# A nanobody against a Sel1 repeat protein

The target is a Sel1 repeat family protein from Pseudomonadota, possibly a single domain of it. The binding site is mostly helical, with hydrophobic residues such as Phe160, Phe180, Val184 and Trp217 alongside polar Asn152 and Glu213. The loop around Gly188 also contributes.

Target sequence: MRLNAMRKKIPVTVDSANMKRTLIPAILVFLTALNLHAGTPEGLAAAERGDYKTAFSEFLEAAKHGDAEAAKNIGWMYQHGRGVKSNFSEAMKWYRIAAEAGNPIAQNNLGHMLKAGYGGTRNPTEAMKWFEKSVAQNYPEAKANIGLMFCNGEGVERNFETCAKWLRKAADDGVAQAQFSLAVLYIGGAGVAKNESEAKKWAEKAAAQGHAEARTWLRIMSDTKSRGQNP

Starting nanobody (VHH): EVQLQASGGGLVQAGGSLRLSCAASRSASSIYWTGWYRQAPGKQRELVASIFINGDTNYPDSVKGRFAISRDNAENTVYLQMNSLKPEDTAVYYCNTLFSGFRFFWGQGTQVTVSS

In silico complex, binder last:
């Protein structure tokens, strides 16, 4: 199981470090910067076959030697209870280690946990700083999260215009959550002029990506029209 | 974490009024949209009132002028005032709220019975 697979359930890449092939790009660069760590390729292989206890042990060893990707994976495993009992406090600790080492996914995930208060006291001011670091590395989901903080007034004064601008950036990058959230702003005229056609367009883009709330919203919209057959 | 509590149903005579409420447990979140739905026995569930975060409301013709949806941000509660009730308004009423992370949450249904 690859990083993407662990985040999205289980899809895939295969091992190759700088002395093998399949892990050459980003993992090779990271491993050569921090020394090769015996645990990360073995951890990925174990996760691929569903052996999450072994995966956790291998990632833990690699993380102790400075592997930020392994630290991010440990954070994810604690968050979701894979290979270990779920523990949000441990998840936040490990995401912070990876985020401080520059991992943009961990920066985004740490920001989300701080905003929500998972694993500790809510700290939306610190969450914004981590989302900004993640955006600086072009991580599109962090743009959506900044937008949502402005929409909710979390750590900043609520501002629907600023929210809509950030959500549009993320929506243009294909972030389904941002596309749906932007659709909601258009139907309510919050931060943008009310526009039902734009709302439908963005909700359909999100739904086409499998966004569950967008599918629900489109069903609701359909059910309230003259053709509404199932509210 | 969000929990919704719908209440205020009951038995009322035709021409009477009822006020339903849908209270969210979380006070710091934006409520982007709330819809009140009803489902009569043997019928499909239908939206009878909605309110957006900007205050805009929508009603189908069947209840327009009789139902009024409103929001109390201080209590994180959305109300449905139902006036001039008819036997046709008899149904289980549900609230559905879009808030916090742009996720939908459903309240439990509350029975409204309008006797003739």
């Amino acid at each position: 199981m690859r990083l993407n697979a662990m985040r999205k359930k289980i899809p895939v890449t295969v091992d190759s470090a700088n002395m093998k092939r399949t892990l050459i790009p980003a993992i090779l660069v990271f491993l050569t910067a921090l020394n090769l760590h015996a645990g990360t390729p073995e951890g990925l292989a174990a996760a691929e076959r569903g052996d999450y206890k072994t995966a956790f042990s291998e990632f833990l060893e690699a993380a102790k030697h400075g592997d930020a990707e392994a630290a991010k994976n440990i954070g994810w495993m604690y968050q979701h209870g894979r290979g270990v009992k779920s523990n949000f406090s441990e998840a936040m600790k490990w995401y912070r280690i990876a985020a401080e080492a520059g991992n943009p996914i961990a920066q985004n995930n740490l920001g989300h946990m701080l905003k929500a208060g998972y694993g500790g006291t809510r700290n939306p001011t610190e969450a914004m700083k981590w989302f900004e670091k993640s955006v600086a590395q072009n991580y599109p989901e962090a743009k959506a999260n900044i937008g949502l903080m402005f929409c909710n007034g979390e750590g900043v004064e609520r501002n629907f215009e600023t929210c809509a601008k950030w959500l549009r950036k993320a929506a243009d990058d294909g972030v389904a959550q941002a596309q749906f959230s932007l659709a909601v702003l258009y139907i309510g005229g919050a931060g943008v002029a009310k526009n039902e056609s734009e709302a439908k367009k963005w909700a359909e883009k999100a739904a086409a990506q499998g966004h569950a709330e967008a599918r629900t919203w489109l069903r609701i919209m359909s059910d309230t029209k003259s053709r509404g057959q199932n509210p | 974490e969000v929990q919704l509590q719908a209440s205020g149903g009951g038995l009322v005579q035709a021409g009477g009024s009822l006020r339903l409420s849908c209270a969210a447990s979380r006070s710091a979140s934006s409520i982007y949209w709330t819809g009140w739905y009803r489902q009569a026995p043997g019928k499909q569930r239908e939206l009878v009132a909605s309110i957006f975060i900007n205050g805009d409301t929508n009603y189908p013709d069947s209840v327009k002028g009789r139902f009024a949806i409103s929001r109390d941000n201080a209590e994180n509660t959305v109300y449905l005032q139902m006036n001039s009730l008819k036997p046709e308004d008899t149904a289980v009423y549900y609230c559905n709220t879009l808030f916090s992370g742009f996720r939908f949450f459903w309240g439990q249904g509350t029975q409204v019975t309008v006797s003739s």

Residues are numbered sequentially along each chain, without an antibody numbering scheme. All structures and outcomes here are computed predictions, and none has been confirmed by experiment.

## The CDR3 and CDR2 contacts

What does F102A do to the starting design? The binder's CDR3 residue Phe102 nestles against the target's Leu148, Cys151, Phe180, Ser181, Val184 and Leu185. The design ranks far worse, and no reliable binding pose emerges. Alanine probably leaves this hydrophobic pocket largely empty.

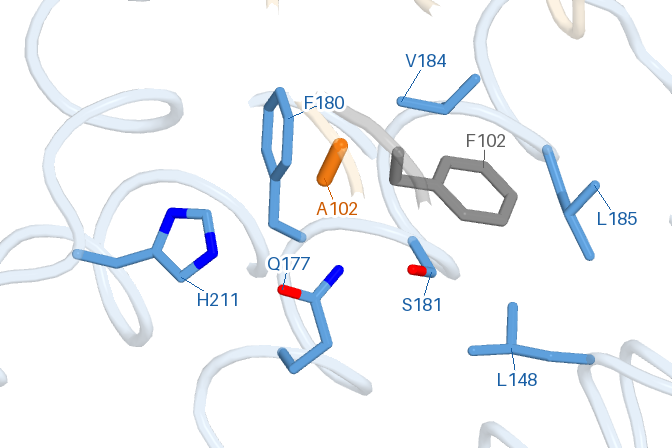
F102A near the target's Leu148, Phe180, Val184 and Leu185, with the old side chain gray, the new one orange and target residues blue. In every panel, a dashed line is a polar contact in that particular model; the text goes by what most predictions agree on, which may be fewer bonds.

How does F104E fare? Nearby in CDR3, Phe104 lies against the target's Glu213, Thr216, Trp217 and Ile220, and its backbone hydrogen-bonds to Glu213. Predicted affinity falls sharply, again without a dependable pose. Glutamate likely sacrifices the ring's packing while bringing a negative charge close to Glu213.

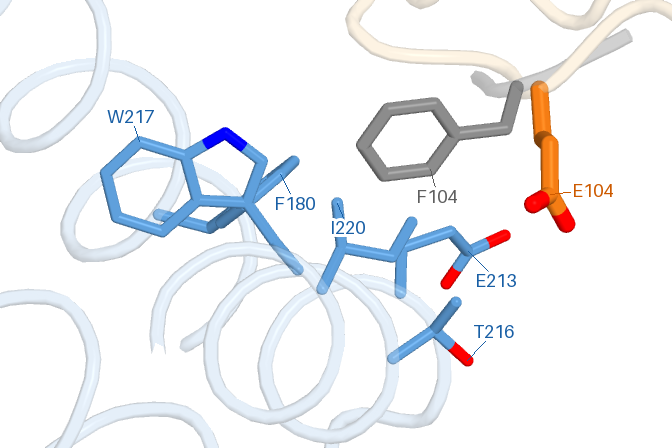
F104E with the target's Glu213, Thr216, Trp217 and Ile220.

What about I53F in CDR2? Ile53 rests on the target's Phe160. The swap comes out far behind in the prediction. Phe53 finds no lasting contact, the binder shifts, and CDR1 loses hydrogen bonds to the target's Cys151 and Asn152. The ring may be too bulky here.

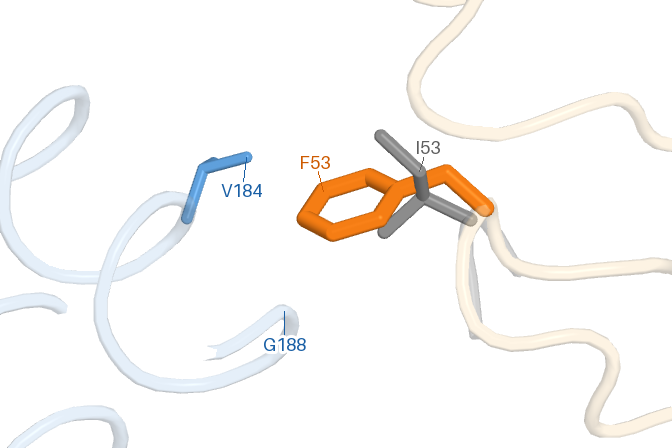
I53F near the target's Val184 and Gly188, with the old binder overlaid on the new pose.

What follows from G101H in CDR3? Gly101 hydrogen-bonds through its backbone to the target's Gln177. The design ranks better and becomes the best design so far. His101 keeps that bond, the binder's Ser30 now touches the target's Phe160, and its Arg26 no longer sits near the like-charged target Arg122. Histidine adds no clear contact, so the benefit may be indirect.

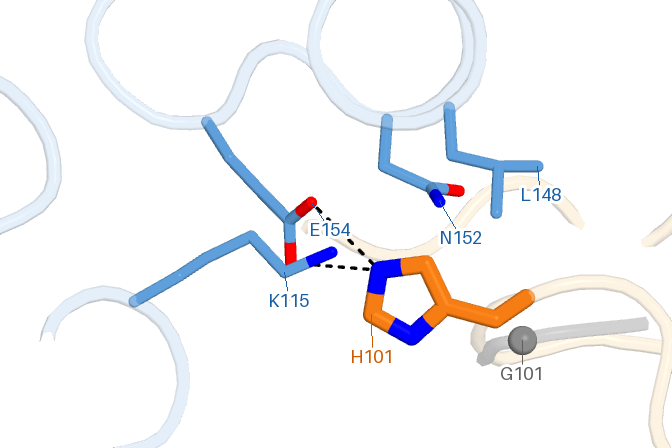
G101H with the target's Lys115, Leu148, Asn152 and Glu154.

## CDR1 and CDR2

With His101 in place, what does Y32I do? Tyr32 in CDR1 hydrogen-bonds to the target's Asn152 and leans on Val184. The swap is predicted to be strongly deleterious, leaving the pose uncertain. Isoleucine cannot make that hydrogen bond, which may matter in this arrangement of the loops.

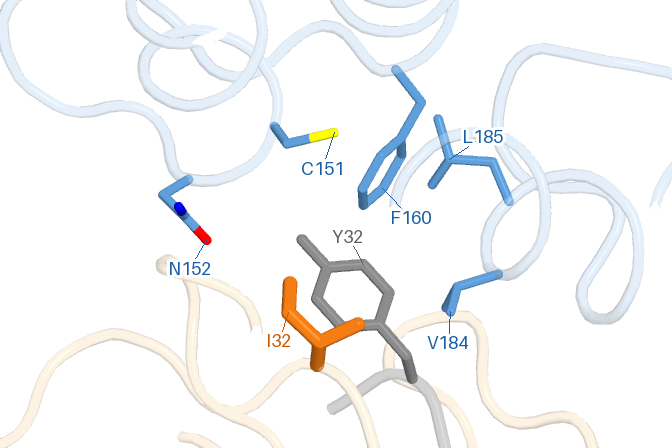
Y32I with the target's Asn152, Phe160 and Val184.

How does S29Y affect CDR1? Ser29 only grazes the target's Asn152 and Arg158. Predicted affinity is much lower. Tyr29 makes no stable contact, and neighboring Ser30 loses its hold on the target's Cys151, Arg158 and Phe160. In this pose, the ring seems to displace the loop.

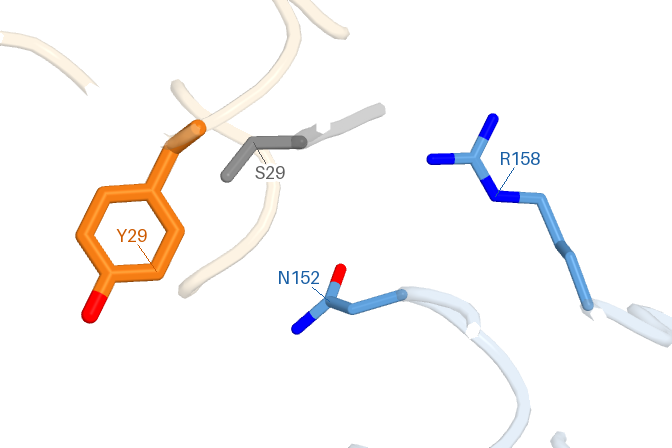
S29Y beside the target's Asn152 and Arg158.

Where does F52T rank? Phe52 in CDR2 covers the target's Ile187, Trp217 and Met221. The design ranks worse. Thr52 merely brushes Ile187 and Gly188, and a new contact between the binder's Asn58 and the target's Gln229 apparently cannot replace the ring's packing.

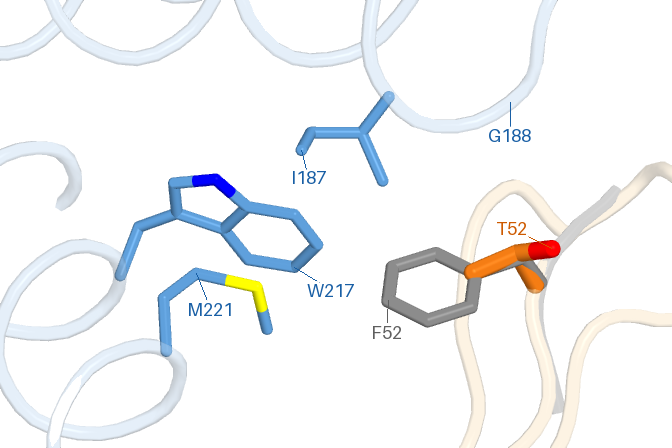
F52T with the target's Ile187, Gly188, Trp217 and Met221.

What is the effect of A28S? The backbone of Ala28 in CDR1 hydrogen-bonds to the target's Arg158. Predicted affinity falls steeply. Ser28 has no persistent contact, and the binder's Ser30 lets go of the target's Cys151 and Phe160. The contacts do not explain why one hydroxyl costs so much.

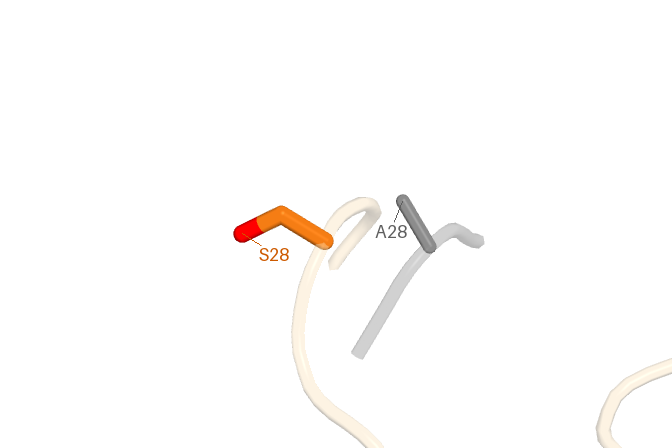
A28S with the old binder overlaid on the new pose and no target residue close enough to draw.

What happens with A28S + Y32I + F52T together? The original residues reach the target's Arg158, its Asn152 and Val184, and its Ile187, Trp217 and Met221, respectively. The combination comes out ahead in the prediction and is carried forward, although each swap alone fell behind.

The binder settles into a different pose. Ile32 meets the target's Phe160 and Val184, Thr52 meets Gly188 and Lys194, and Ser28 makes no regular contact. The binder's Trp33, Ile53 and Asn54 gain contacts with the target's Ile187, Ala190 and Gly189, respectively. The smaller side chains at 32 and 52 may jointly permit this fit, but no single swap can be credited.

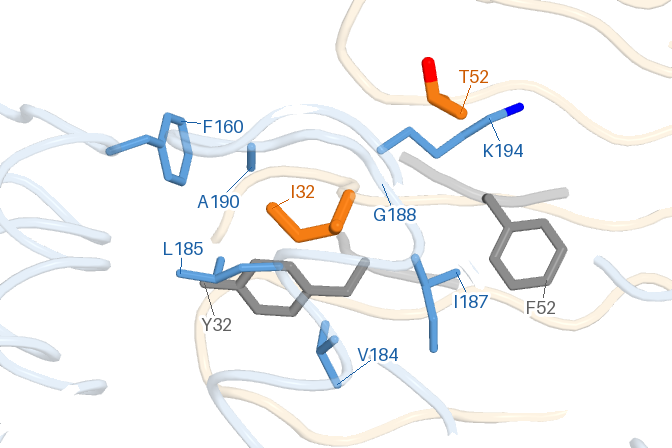
Y32I + F52T with the target's Phe160, Val184, Gly188 and Lys194.

## Around Val184 and Asn152

How does L98W compare with the best design so far? Leu98 in CDR3 sits against the target's Val184 and Ile187. Predicted affinity is lower. Trp98 touches Val184 and Trp217, but the binder's Phe104 loses Trp217 and Ile220, suggesting that the larger ring crowds its neighbor.

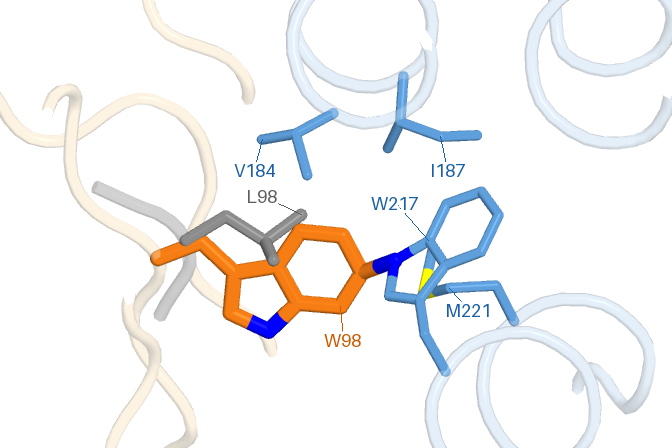
L98W with the target's Val184, Ile187 and Trp217.

What does S29Y do in this background? Ser29 now hydrogen-bonds to the target's Asn152. Predicted affinity rises, making this the best design so far. Tyr29 lies against Asn152 in place of the hydrogen bond. The shifted pose probably offers room that the same ring lacked earlier.

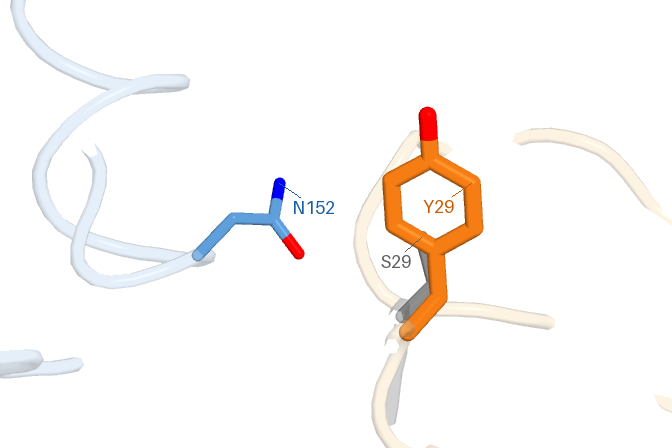
S29Y beside the target's Asn152.

What comes of T52F + S100G + F102M? Thr52 touches the target's Gly188 and Lys194, Ser100 bonds to Asn152 through both backbone and side chain, and Phe102 fills the pocket around Leu148 and Leu185. The design ranks far worse.

The pose moves, and the binder's Ile32 leaves the target's Phe160 and Val184. Phe52 touches Ile187, Gly100 keeps only the backbone bond, and Met102 stays in the pocket but misses Cys151, Leu167 and Leu185. Any of these changes could contribute.

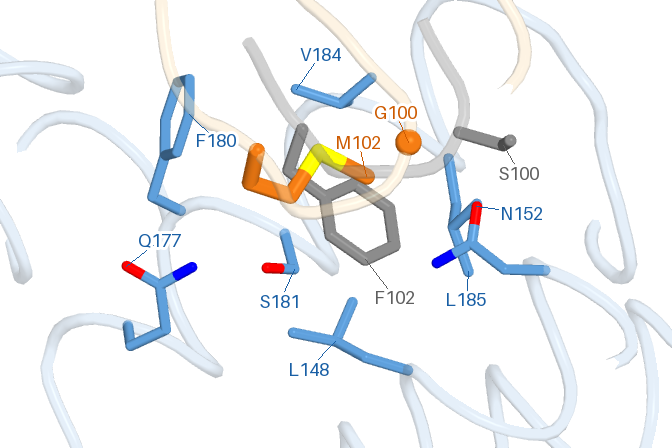
S100G + F102M with the target's Leu148, Asn152, Phe180 and Val184.

## CDR2 and the Trp217 surface

How does N54F + N58P + F104G fare? In CDR2, Asn54 hydrogen-bonds to the backbone of the target's Gly189, while Asn58 has no consistent partner. Phe104 spans Phe180, Glu213, Thr216, Trp217 and Ile220. The combination is predicted to be strongly deleterious and yields no trustworthy pose. Losing Phe104 is a plausible cause, given F104E, but the CDR2 swaps may share the blame.

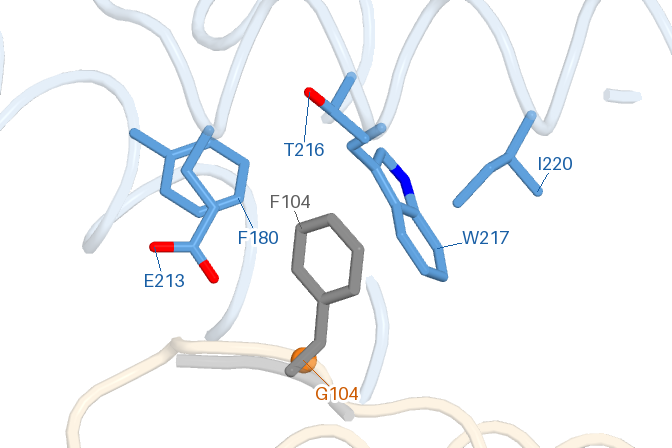
F104G near the target's Phe180, Trp217 and Ile220, with the variant overlaid on the earlier pose.

What does Y59H change? Tyr59 in CDR2 has no lasting contact with the target. The swap is predicted to be neutral and is not kept. His59 is similarly unengaged, which probably explains the tolerance, although the binder's Glu46 gains a contact with the target's Lys225.

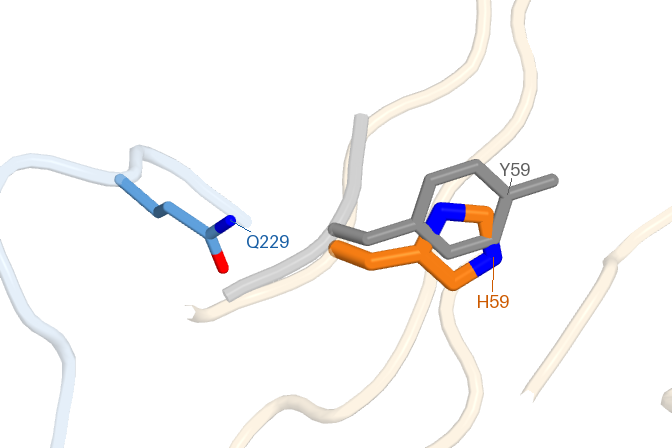
Y59H near the target's Gln229.

## CDR1 and its neighbors

What about S28T? Ser28 has no regular partner on the target. The design ranks about the same, so serine stays. Thr28 also makes no stable contact, and the binder's Glu46 again touches the target's Lys225. The added methyl seems to matter little.

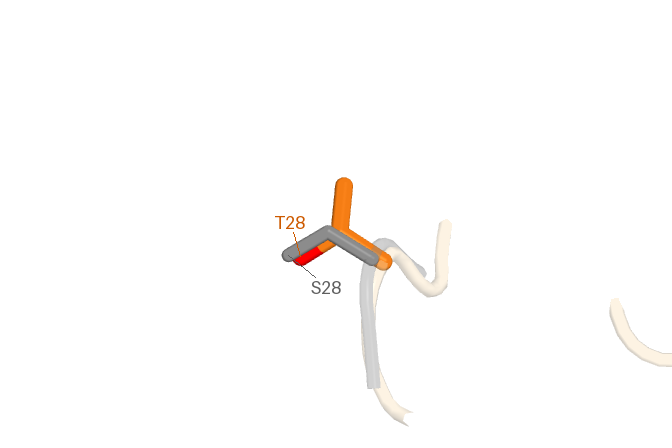
S28T, with no target residue close enough to draw.

Where does I32L + W33Y + T52V land? Ile32 contacts the target's Phe160, Val184 and Ala190, Trp33 contacts Ile187 and Trp217, and Thr52 contacts Gly188 and Lys194. The design comes out far behind in the prediction.

In a shifted pose, Leu32 retains only Val184, Tyr33 moves to Met221, and Val52 keeps only Gly188. Framework residues Tyr37 and Gln44 lose contacts along the target's Asp223 to Lys225. Shape appears to matter even among similar side chains, though the individual effects cannot be separated.

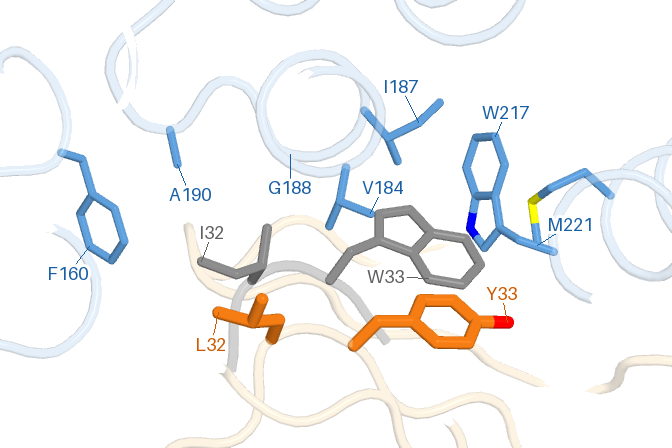
I32L + W33Y with the target's Phe160, Val184, Ile187, Trp217 and Met221.

How does Y29L compare? Tyr29 rests on the target's Asn152. Predicted affinity is far lower. Leu29 hardly reaches Asn152, and framework residues Gln44 and Arg45 lose hydrogen bonds to the target's Asp223 and Lys225. A flat ring may suit the asparagine amide better and help steady the whole pose.

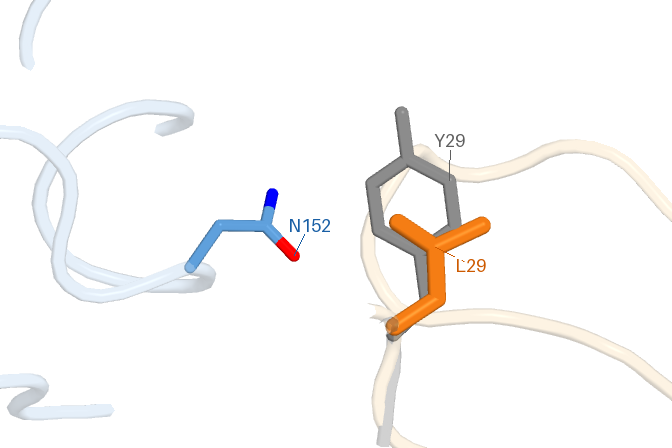
Y29L beside the target's Asn152.

## What this target wants

The best design overall carries A28S + S29Y + Y32I + F52T + G101H. It ranks far better than the start, and its interface is predicted with confidence.

Final sequence: EVQLQASGGGLVQAGGSLRLSCAASRSSYSIIWTGWYRQAPGKQRELVASITINGDTNYPDSVKGRFAISRDNAENTVYLQMNSLKPEDTAVYYCNTLFSHFRFFWGQGTQVTVSS

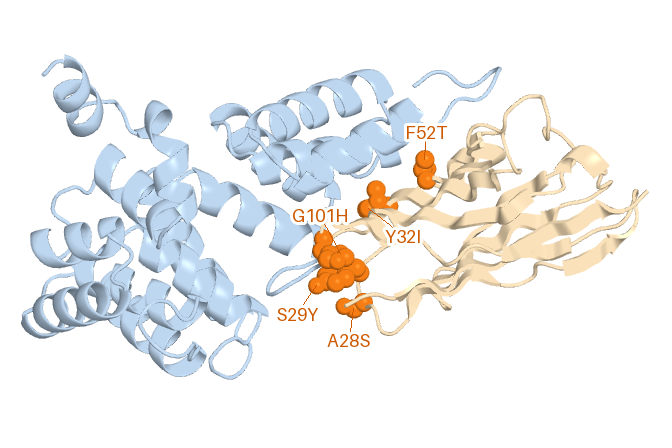
The final complex, with the target pale blue, the binder pale orange and side chains that differ from the start as orange spheres.

The predictions favor two phenylalanines in CDR3: Phe102 in the target's pocket around Leu148, Val184 and Leu185, and Phe104 against Trp217 and Ile220. Leucine at 98 suits the neighboring space better than tryptophan, and histidine at 101 is preferred to glycine.

In the final pose, the favored arrangement puts Tyr29 on the target's Asn152, branched Ile32 and Ile53 on Phe160, Trp33 on Ile187 and Trp217, and compact Thr52 beside Gly188. Polar contacts complete it: the binder's Ser100 bonds to Asn152, Asn54 to Gly189, Arg103 to Glu213, and framework Gln44 and Arg45 to the stretch from Asp223 to Lys225. Their individual worth is untested. Positions 28 and 59 tolerate the conservative swaps tried in this pose.

The predictions argue against alanine at 102, negative charge at 104, leucine at 29, and larger rings at 53 or 98. They also warn against judging a swap apart from its neighbors: Ser28, Ile32 and Thr52 are favored as a set, and Tyr29 only once that set is in place.